Binder design notes: a three-helix face of the phosphocarrier protein HPr

The surface covered by this binder is a mostly helical patch on HPr, a small bacterial protein that relays phosphate during sugar uptake. One part of the patch is a helix with both greasy and charged side chains, and beside it lies a short, greasier helical stretch. The binder is a 94-residue helical minibinder.

Target, HPr from Bacillota: MVEFTTTVGFEEGLHARPAAELVKVCQKALADIKIIKDDLEVNPKSILGILTLGAAHGDKIRILVNGSDENDVAKNLKAFFNK

Starting design: MDEFDRVYRELIRSYRRGVPIDTIVRSAYEALKDDPDDRLLVVTAFFYEAAREKSGSVNVEKLQSFVDFLESDPGDDPAEAARAAQEHYDRIVQ

Structure prediction before any mutation:
Amino acid sequence: MVEFTTTVGFEEGLHARPAAELVKVCQKALADIKIIKDDLEVNPKSILGILTLGAAHGDKIRILVNGSDENDVAKNLKAFFNK
Amino acid sequence: MDEFDRVYRELIRSYRRGVPIDTIVRSAYEALKDDPDDRLLVVTAFFYEAAREKSGSVNVEKLQSFVDFLESDPGDDPAEAARAAQEHYDRIVQ
């Protein structure tokens, strides 16, 4: 299992276009993925999950990746959020 | 990528002009007829934002039910999706 924290750098937060892009990255993964903000946990393979998280620009989120491709998925997610 | 953003913005603009929900969903199905995955994402994102603008909150359970319908057998048909969108919209904004 890989766990890391990152900051949402998108000016619009995790809404609309960033949310759709994130879903596509996560849906390519074999691993299970969880994104946690405060006490709220969502499945980022669902765009509704991401939208419900309500993550805004500057928010810190915690990401958990568990599966055979967890290292590659974590690398890709770190790159996604460092845009 | 740019097509997602262009379609999404047009749906929101139409909604703010008072275009009926079923008409908006039909236009999304026409604009993204060759990309059913982006179509689902755009329509879901639209409903979330429209409900938030209308009522200040989103009934996530009702929106999930609509998303499940869109992924089901009849949800691939533009006319069925448009009709269901109006029915589900009323539940989502409450």

Every structure and outcome below was computed, and none was measured, so a change in binding here means a predicted change. Residues are numbered along each chain as shown. Each trial altered the current lead, and its edits were carried forward only if computed binding went up.

In the starting model, the binder's first helix lay against the target's Ala16, Arg17 and Ala20, using Phe4, Asp5 and Tyr8. Its third helix reached Val23, Lys24, Ile47, Leu48 and Leu51 through Asp38, Leu41, Thr44 and Tyr48. Val60, Leu63 and Gln64, on the fourth helix, closed over the target's Leu48.

Trial 1 combined Met1 to Asp with Tyr8 to Val, at the start of the chain and on the first helix. Computed binding went down by a large margin, so the starting design stayed the current lead. Met1 had rested on the target's Glu21 and Tyr8 on its Ala16. The variant had no reliable modelled placement, so its new contacts are unknown. One likely factor is charge, since Asp1 would put a second acid near Glu21.

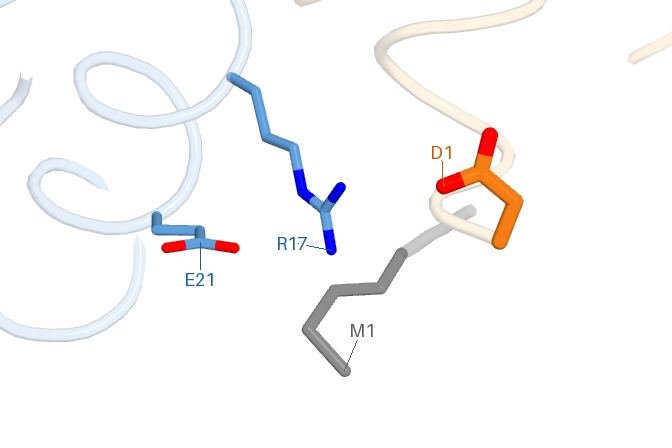
Met1 to Asp, laid onto the earlier design's pose, with the old side chain in gray, the new one in orange and the target's Arg17 and Glu21 in blue. The close-ups each come from a single predicted structure, whose polar contacts are dashed; the text follows the consensus of the predictions, so the two can differ.

Trial 2 made three edits: Asp5 to Glu on the first helix, and Leu41 to Asn and Thr44 to Ile on the third. Computed binding went up, and all three were carried forward. Glu5 touched the target's Arg17 less than Asp5 had. Asn41 kept Ile47 but gave up Val23 and Lys24, while Ile44 held Ile47 and added Leu48. The greasier Ile44 probably suited those two apolar residues, though the trial cannot separate its effect from the others.

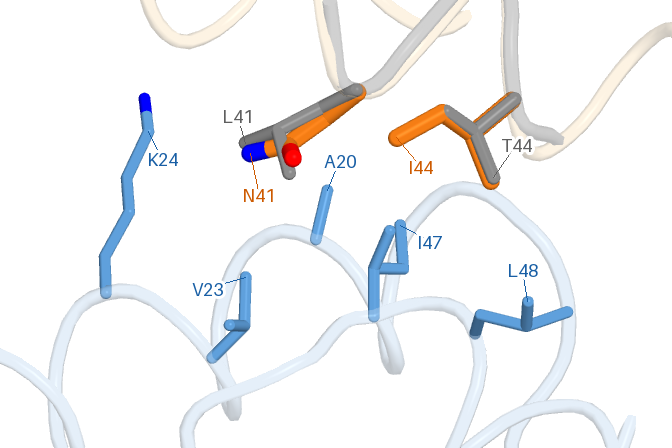
Leu41 to Asn and Thr44 to Ile, with the target's Ala20, Val23, Lys24, Ile47 and Leu48.

Trial 3 tested Phe4 to Leu, Tyr8 to Gln and Asp38 to Tyr. Down went computed binding, and by a lot; the current lead was kept. In it, Phe4 covered the target's Ala16, Arg17 and Ala20, Tyr8 touched Ala16 and hydrogen-bonded to His15, and Asp38 formed a salt bridge with Lys24. The variant's pose was too uncertain to read. Losing two aromatic rings and an acid facing a lysine at once may explain the fall, but not which loss mattered most.

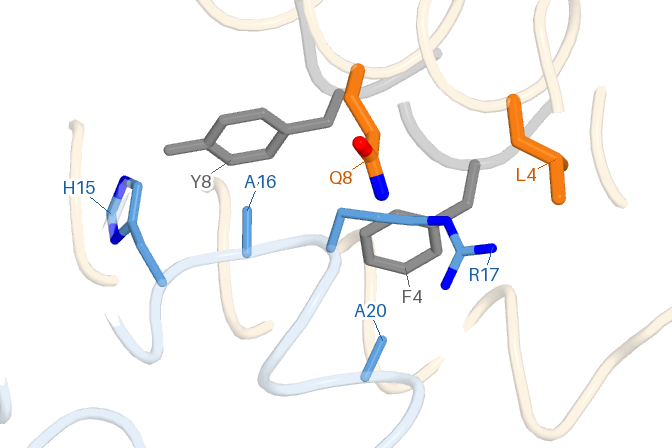
Phe4 to Leu and Tyr8 to Gln, laid onto the earlier design's pose, with the target's His15, Ala16, Arg17 and Ala20.

Trial 4 paired Tyr48 to Phe with Ser55 to Ile, both on the third helix. Computed binding went up again, and both edits joined the current lead. Tyr48 had packed against the target's Leu48, Leu51 and Thr52 while its side chain hydrogen-bonded to the backbone of Leu51. Phe48 lost that bond but kept all three packing contacts. Residue 55 made no steady contact with the target before or after. The ring's apolar packing seems to have mattered more than its hydroxyl, unless Ile55 helped in some way the contacts don't show.

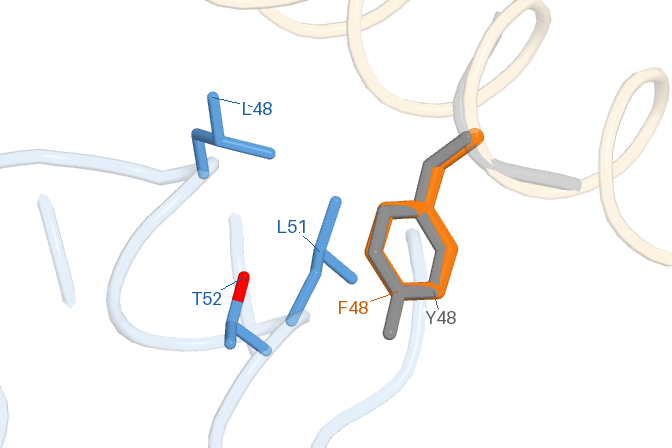
Tyr48 to Phe, with the target's Leu48, Leu51 and Thr52.

Trial 5 took Glu5 to Tyr and Asn41 to Ser. The result was a large drop in computed binding, and neither edit was kept. Glu5 had made only slight contact with the target's Arg17, whereas Asn41 packed against Ile47. No dependable pose came out for the variant. Serine is smaller than asparagine and may have covered Ile47 less well, but the tyrosine could equally be to blame.

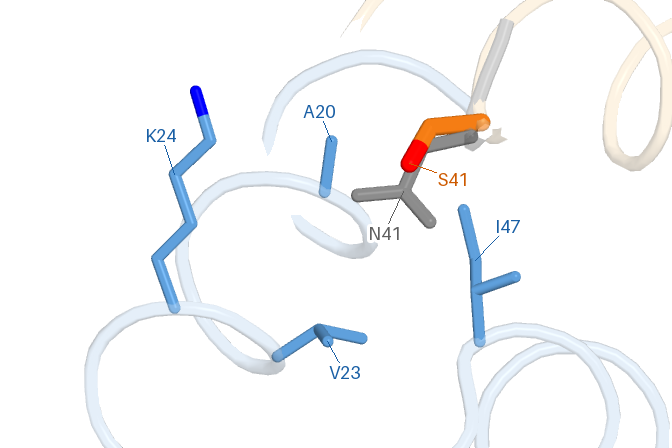
Asn41 to Ser, with the target's Ala20, Val23, Lys24 and Ile47.

Trial 6 changed Ile44 to Met on the third helix and Val67 to Ser on the fourth. Computed binding went down, though less steeply than in the other losing trials so far, and the current lead stood. Met44 still packed on the target's Ile47 and Leu48. Ser67 lost the faint touch Val67 had made on Leu48. Elsewhere, Phe48 and Val60 came away from Leu48, and Tyr8 swapped its hydrogen bond to His15 for packing. The thinner apolar cover over Leu48 is a plausible reason.

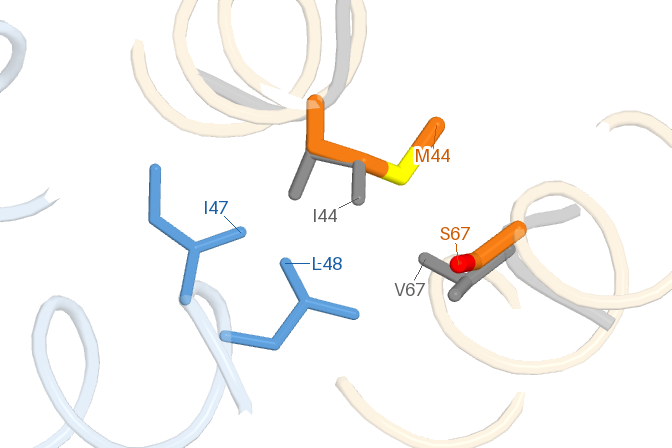
Ile44 to Met and Val67 to Ser, with the target's Ile47 and Leu48.

Trial 7 brought in Ala45 to Met and Gln64 to Arg. Computed binding fell far, and the edits were dropped. Met45 touched more of the target than Ala45 had, adding Ile47 and Leu51 to Ala16, and Arg64 stayed on Leu48. Yet Phe4 lost Ala16 and Arg17, and Phe48 lost Leu48. The bulkier methionine may have pushed its neighbors out of place, so one residue's gain can cost the interface more than it adds.

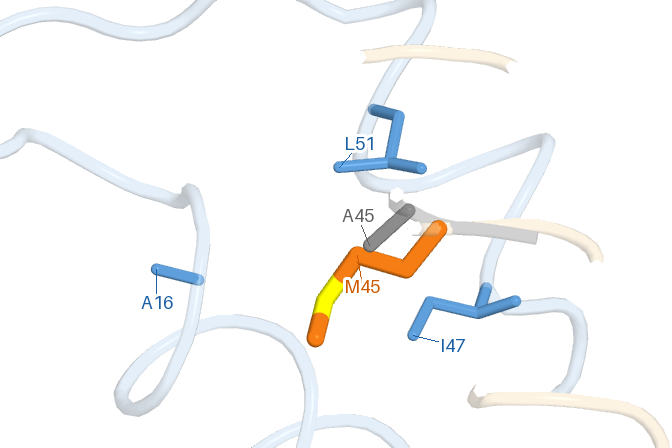
Ala45 to Met, with the target's Ala16, Ile47 and Leu51.

Trial 8 set Phe48 to Leu alongside Arg91 to Ala on the last helix. There was a steep decline in computed binding, and Phe48 remained in the current lead. Leu48 of the binder kept only the target's Leu51, losing Leu48 and Thr52, and the binder's Val60 also lost the target's Leu48. Residue 91 had no steady contact in either version. The smaller, non-aromatic side chain probably covered too little of this greasy patch.

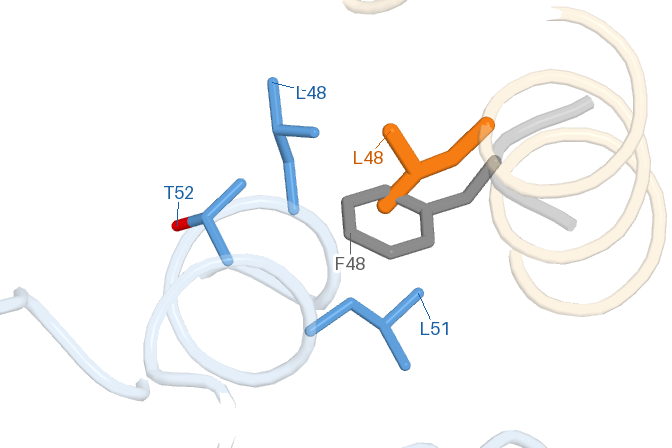
Phe48 to Leu, with the target's Leu48, Leu51 and Thr52.

Trial 9 shortened two first-helix residues, Phe4 to Val and Tyr8 to Ala. Computed binding dropped heavily, leaving the current lead as it was. Phe4 had spanned the target's Ala16, Arg17 and Ala20; Tyr8 had reached Ala16 and His15. The variant's placement was not trustworthy. Both new side chains are much smaller, and alanine cannot make a side-chain hydrogen bond, so lost cover is the likely cause.

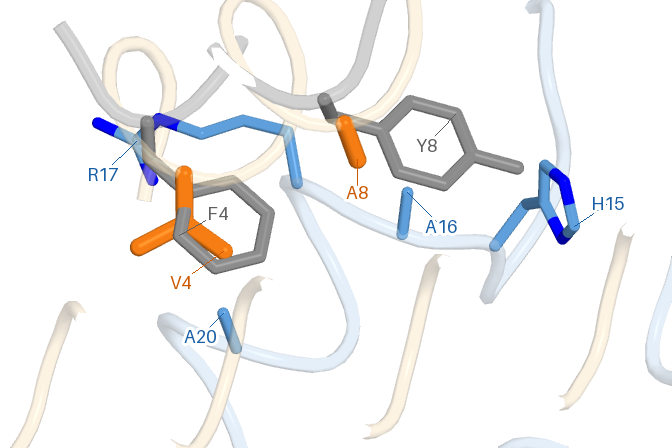
Phe4 to Val and Tyr8 to Ala, laid onto the earlier design's pose, with the target's His15, Ala16, Arg17 and Ala20.

Trial 10 joined Tyr8 to Leu, Asn41 to Met and Ile44 to Gln. With these, computed binding went sharply down and nothing was carried forward. The replaced residues had met the target's His15 and Ala16 (Tyr8), Ile47 (Asn41), and Ile47 with Leu48 (Ile44). The new contacts could not be read with confidence. A polar glutamine facing two apolar residues is one probable weakness, but three edits together leave the share of each unknown.

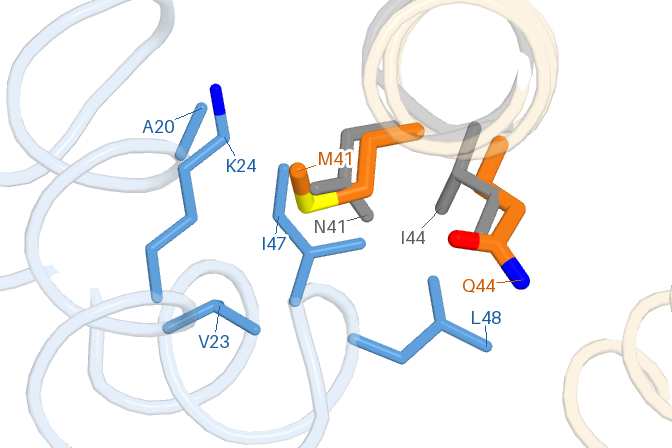
Asn41 to Met and Ile44 to Gln, with the target's Ala20, Val23, Lys24, Ile47 and Leu48.

Trial 11 returned to Phe4 to Val, now with Glu49 to Thr on the third helix. Computed binding again fell by a wide margin, and the current lead held. This time the pose could be read: Val4 had no steady contact with the target, where Phe4 had covered Ala16, Arg17 and Ala20. Glu49's slight touch on His15 vanished too, as did Tyr8's hydrogen bond to that histidine, while Glu5 gained packing on Arg17. Valine was probably too small to fill the space left by the ring.

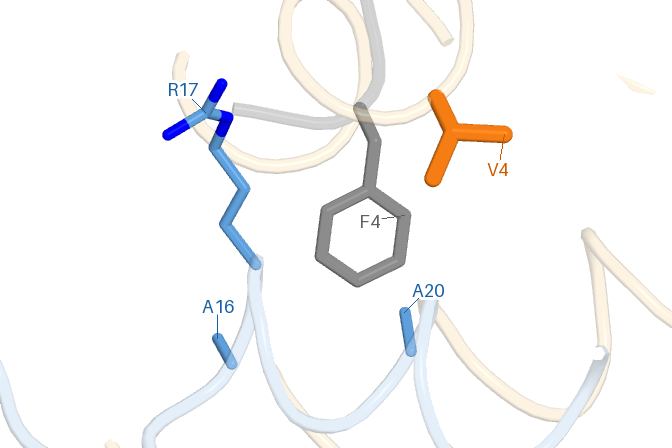
Phe4 to Val, with the target's Ala16, Arg17 and Ala20.

Trial 12 made the same two first-helix positions polar, with Phe4 to Gln and Tyr8 to Arg. Computed binding went far down, and the aromatic pair stayed. As before, Phe4 had packed on the target's Ala16, Arg17 and Ala20, and Tyr8 had met Ala16 and His15. The variant gave no firm pose. Arg8 would bring positive charge to a region that already holds the target's Arg17, which may have added to the loss of the rings.

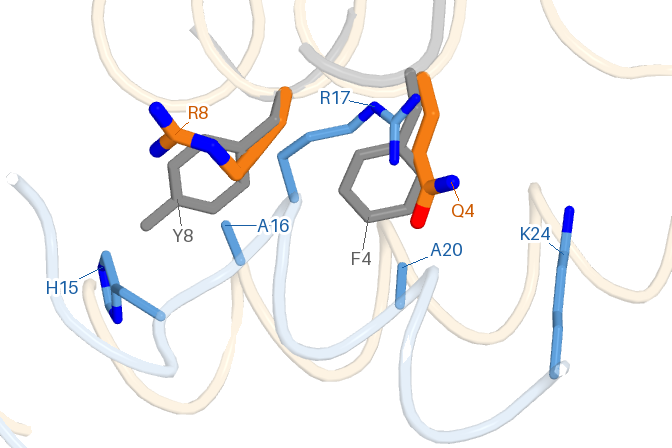
Phe4 to Gln and Tyr8 to Arg, laid onto the earlier design's pose, with the target's His15, Ala16, Arg17, Ala20 and Lys24.

Trial 13 put Asn41 to Thr beside Ile44 to Lys on the third helix. The outcome was a large fall in computed binding, so Asn41 and Ile44 were retained. Both had packed on the target's Ile47, and Ile44 on Leu48 as well. How the variant sat was unclear. Lysine's charge is a poor match for two apolar residues, and it lies near the target's own Lys24.

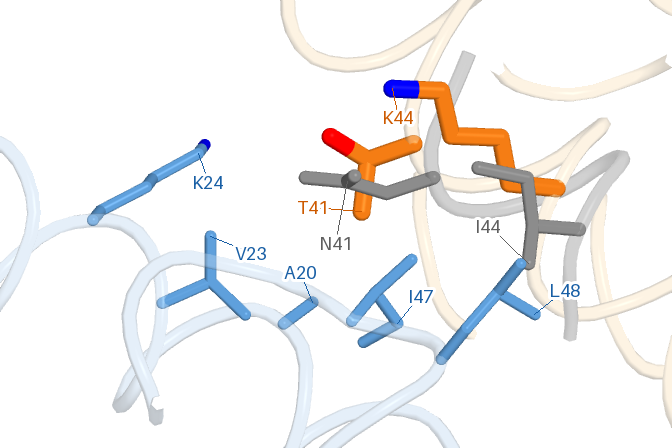
Asn41 to Thr and Ile44 to Lys, with the target's Ala20, Val23, Lys24, Ile47 and Leu48.

Trial 14 replaced two acids with leucine: Glu3 on the first helix and Asp37 at the start of the third. Computed binding went up, and both leucines entered the current lead. Residue 3 had no steady target contact in either form. Asp37 had only grazed the target's Lys24, while Leu37 packed on Lys24 and Gln27. Its apolar side chain may lie along the carbon chains of those two residues, although a part played by Leu3 can't be excluded.

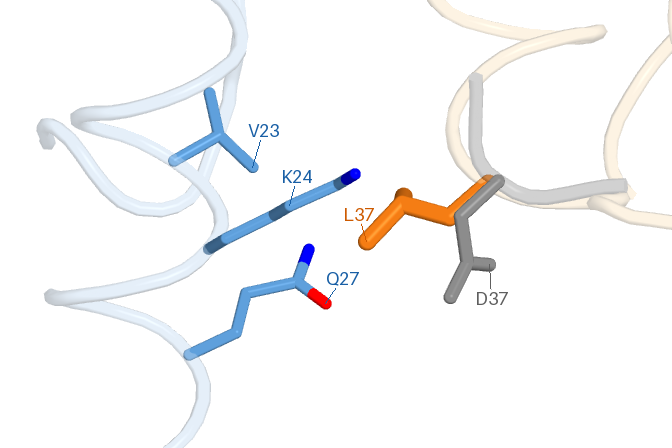
Asp37 to Leu, with the target's Val23, Lys24 and Gln27.

Trial 15 moved to the fourth helix, with Val60 to Tyr and Gln64 to Val. Computed binding went down by a large amount, and neither edit was adopted. Tyr60 still packed on the target's Leu48, Val64 held it more weakly than Gln64 had, and Val67 gained contact with it. These modest shifts don't account for so large a fall.

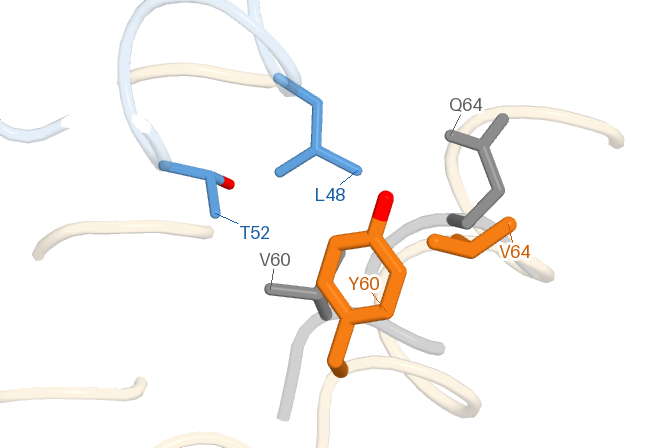
Val60 to Tyr and Gln64 to Val, with the target's Leu48 and Thr52.

Trial 16 grouped Asp2 to Glu, Phe48 to Asp and Gln64 to Leu. A large loss of computed binding followed, and the current lead was unchanged. Asp2 had formed a salt bridge with the target's Arg17, despite sitting near the like-charged Glu21. Phe48 had covered Leu48, Leu51 and Thr52, and Gln64 had packed on Leu48. The variant's contacts could not be modelled reliably. Placing an acid where a ring met two leucines is the likeliest problem.

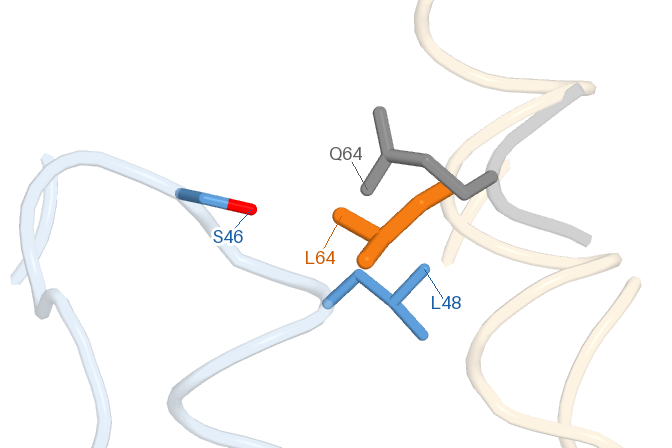
Gln64 to Leu, laid onto the earlier design's pose, with the target's Ser46 and Leu48.

Trial 17 combined Ala45 to Val with Val60 to Pro. Computed binding sank far below that of the current lead, which was kept. Val45 added the target's Ile47 and Leu51 to Ala16, but Pro60 left Leu48 for Thr52. Asp35 lost its salt bridge with Lys24, and Phe48 lost Thr52. Proline tends to disrupt helices, which may be why the extra contacts at residue 45 didn't help.

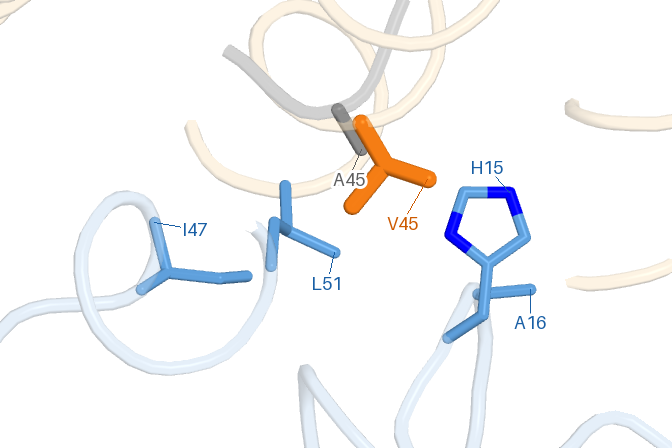
Ala45 to Val, with the target's His15, Ala16, Ile47 and Leu51.

Trial 18 tried Phe4 to Ile together with Val60 to Met. Computed binding went down steeply, and both original residues remained. Phe4 had packed on the target's Ala16, Arg17 and Ala20, and Val60 on Leu48. No clear pose emerged. Isoleucine is greasy but lacks an aromatic ring, so it may not have replaced Phe4's broad contact; the effect of Met60 can't be separated.

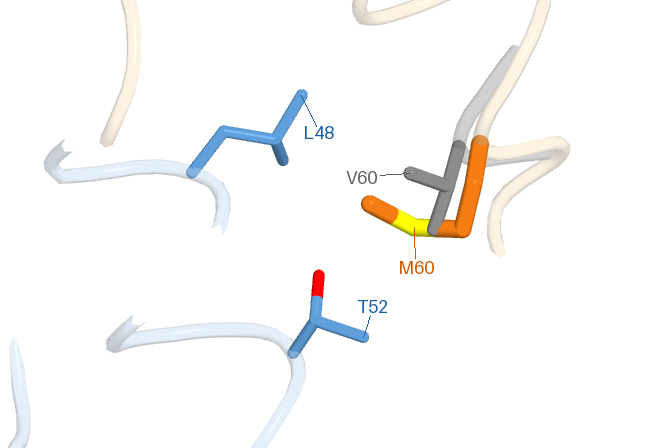
Val60 to Met, laid onto the earlier design's pose, with the target's Leu48 and Thr52.

Trial 19 introduced two charges, Ala45 to Glu and Leu63 to Lys. Computed binding dropped greatly, and the edits were rejected. Ala45 had packed on the target's Ala16, and Leu63 on its Leu48. The new arrangement was not modelled with confidence. Charged side chains against these apolar residues probably came at a cost.

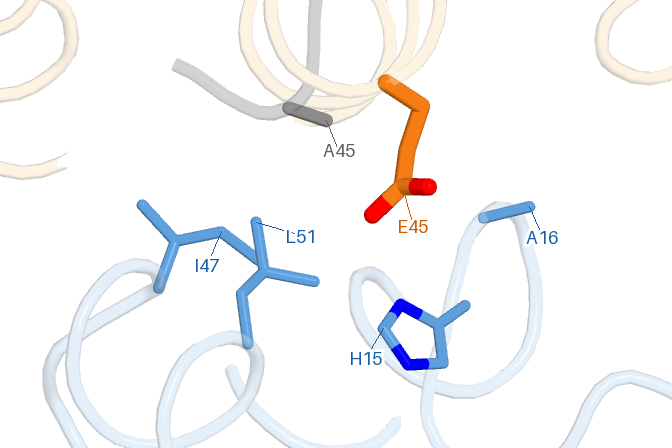
Ala45 to Glu, with the target's His15, Ala16, Ile47 and Leu51.

The best design overall was therefore the lead from trial 14, with computed binding far above the start. It carries Glu3 to Leu, Asp5 to Glu, Asp37 to Leu, Leu41 to Asn, Thr44 to Ile, Tyr48 to Phe and Ser55 to Ile.

Final design: MDLFERVYRELIRSYRRGVPIDTIVRSAYEALKDDPLDRLNVVIAFFFEAAREKIGSVNVEKLQSFVDFLESDPGDDPAEAARAAQEHYDRIVQ

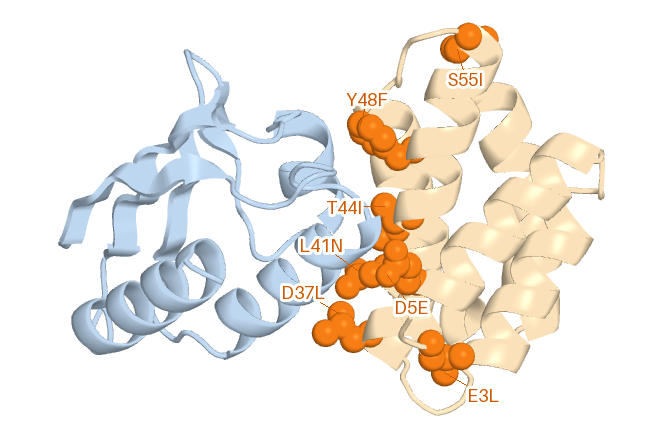
The whole final complex, with the target in pale blue, the binder in pale orange, and the side chains that differ from the start as orange spheres.

For this target, the predictions favor an aromatic anchor at each end of the contact. Phe4 covers the target's Ala16, Arg17 and Ala20, and Leu, Val, Ile and Gln all fared far worse there. Tyr8 adds packing on Ala16 and a hydrogen bond to His15, and none of its five replacements was tolerated. Phe48 covers Leu48, Leu51 and Thr52, where Leu and Asp both failed. Most of these edits had company, so the evidence is consistent rather than clean.

Between the anchors, the predictions favor Ile44 over Ile47 and Leu48, with Met less good and Gln or Lys far worse, and a small Ala45 beside Ala16, since larger or charged residues there came with large losses. Asn41 outlasted Ser, Thr and Met, always in combined trials. On the fourth helix, Val60, Leu63 and Gln64 are best left alone, though the contacts only partly explain why. At the edge, Leu37 suits Lys24 and Gln27, while Asp35 and Asp38 pair with Lys24 and Asp2 with Arg17. What the predictions warn against is charge facing the apolar residues, shrinking the aromatic anchors, and adding bulk at residue 45 merely to gain contacts.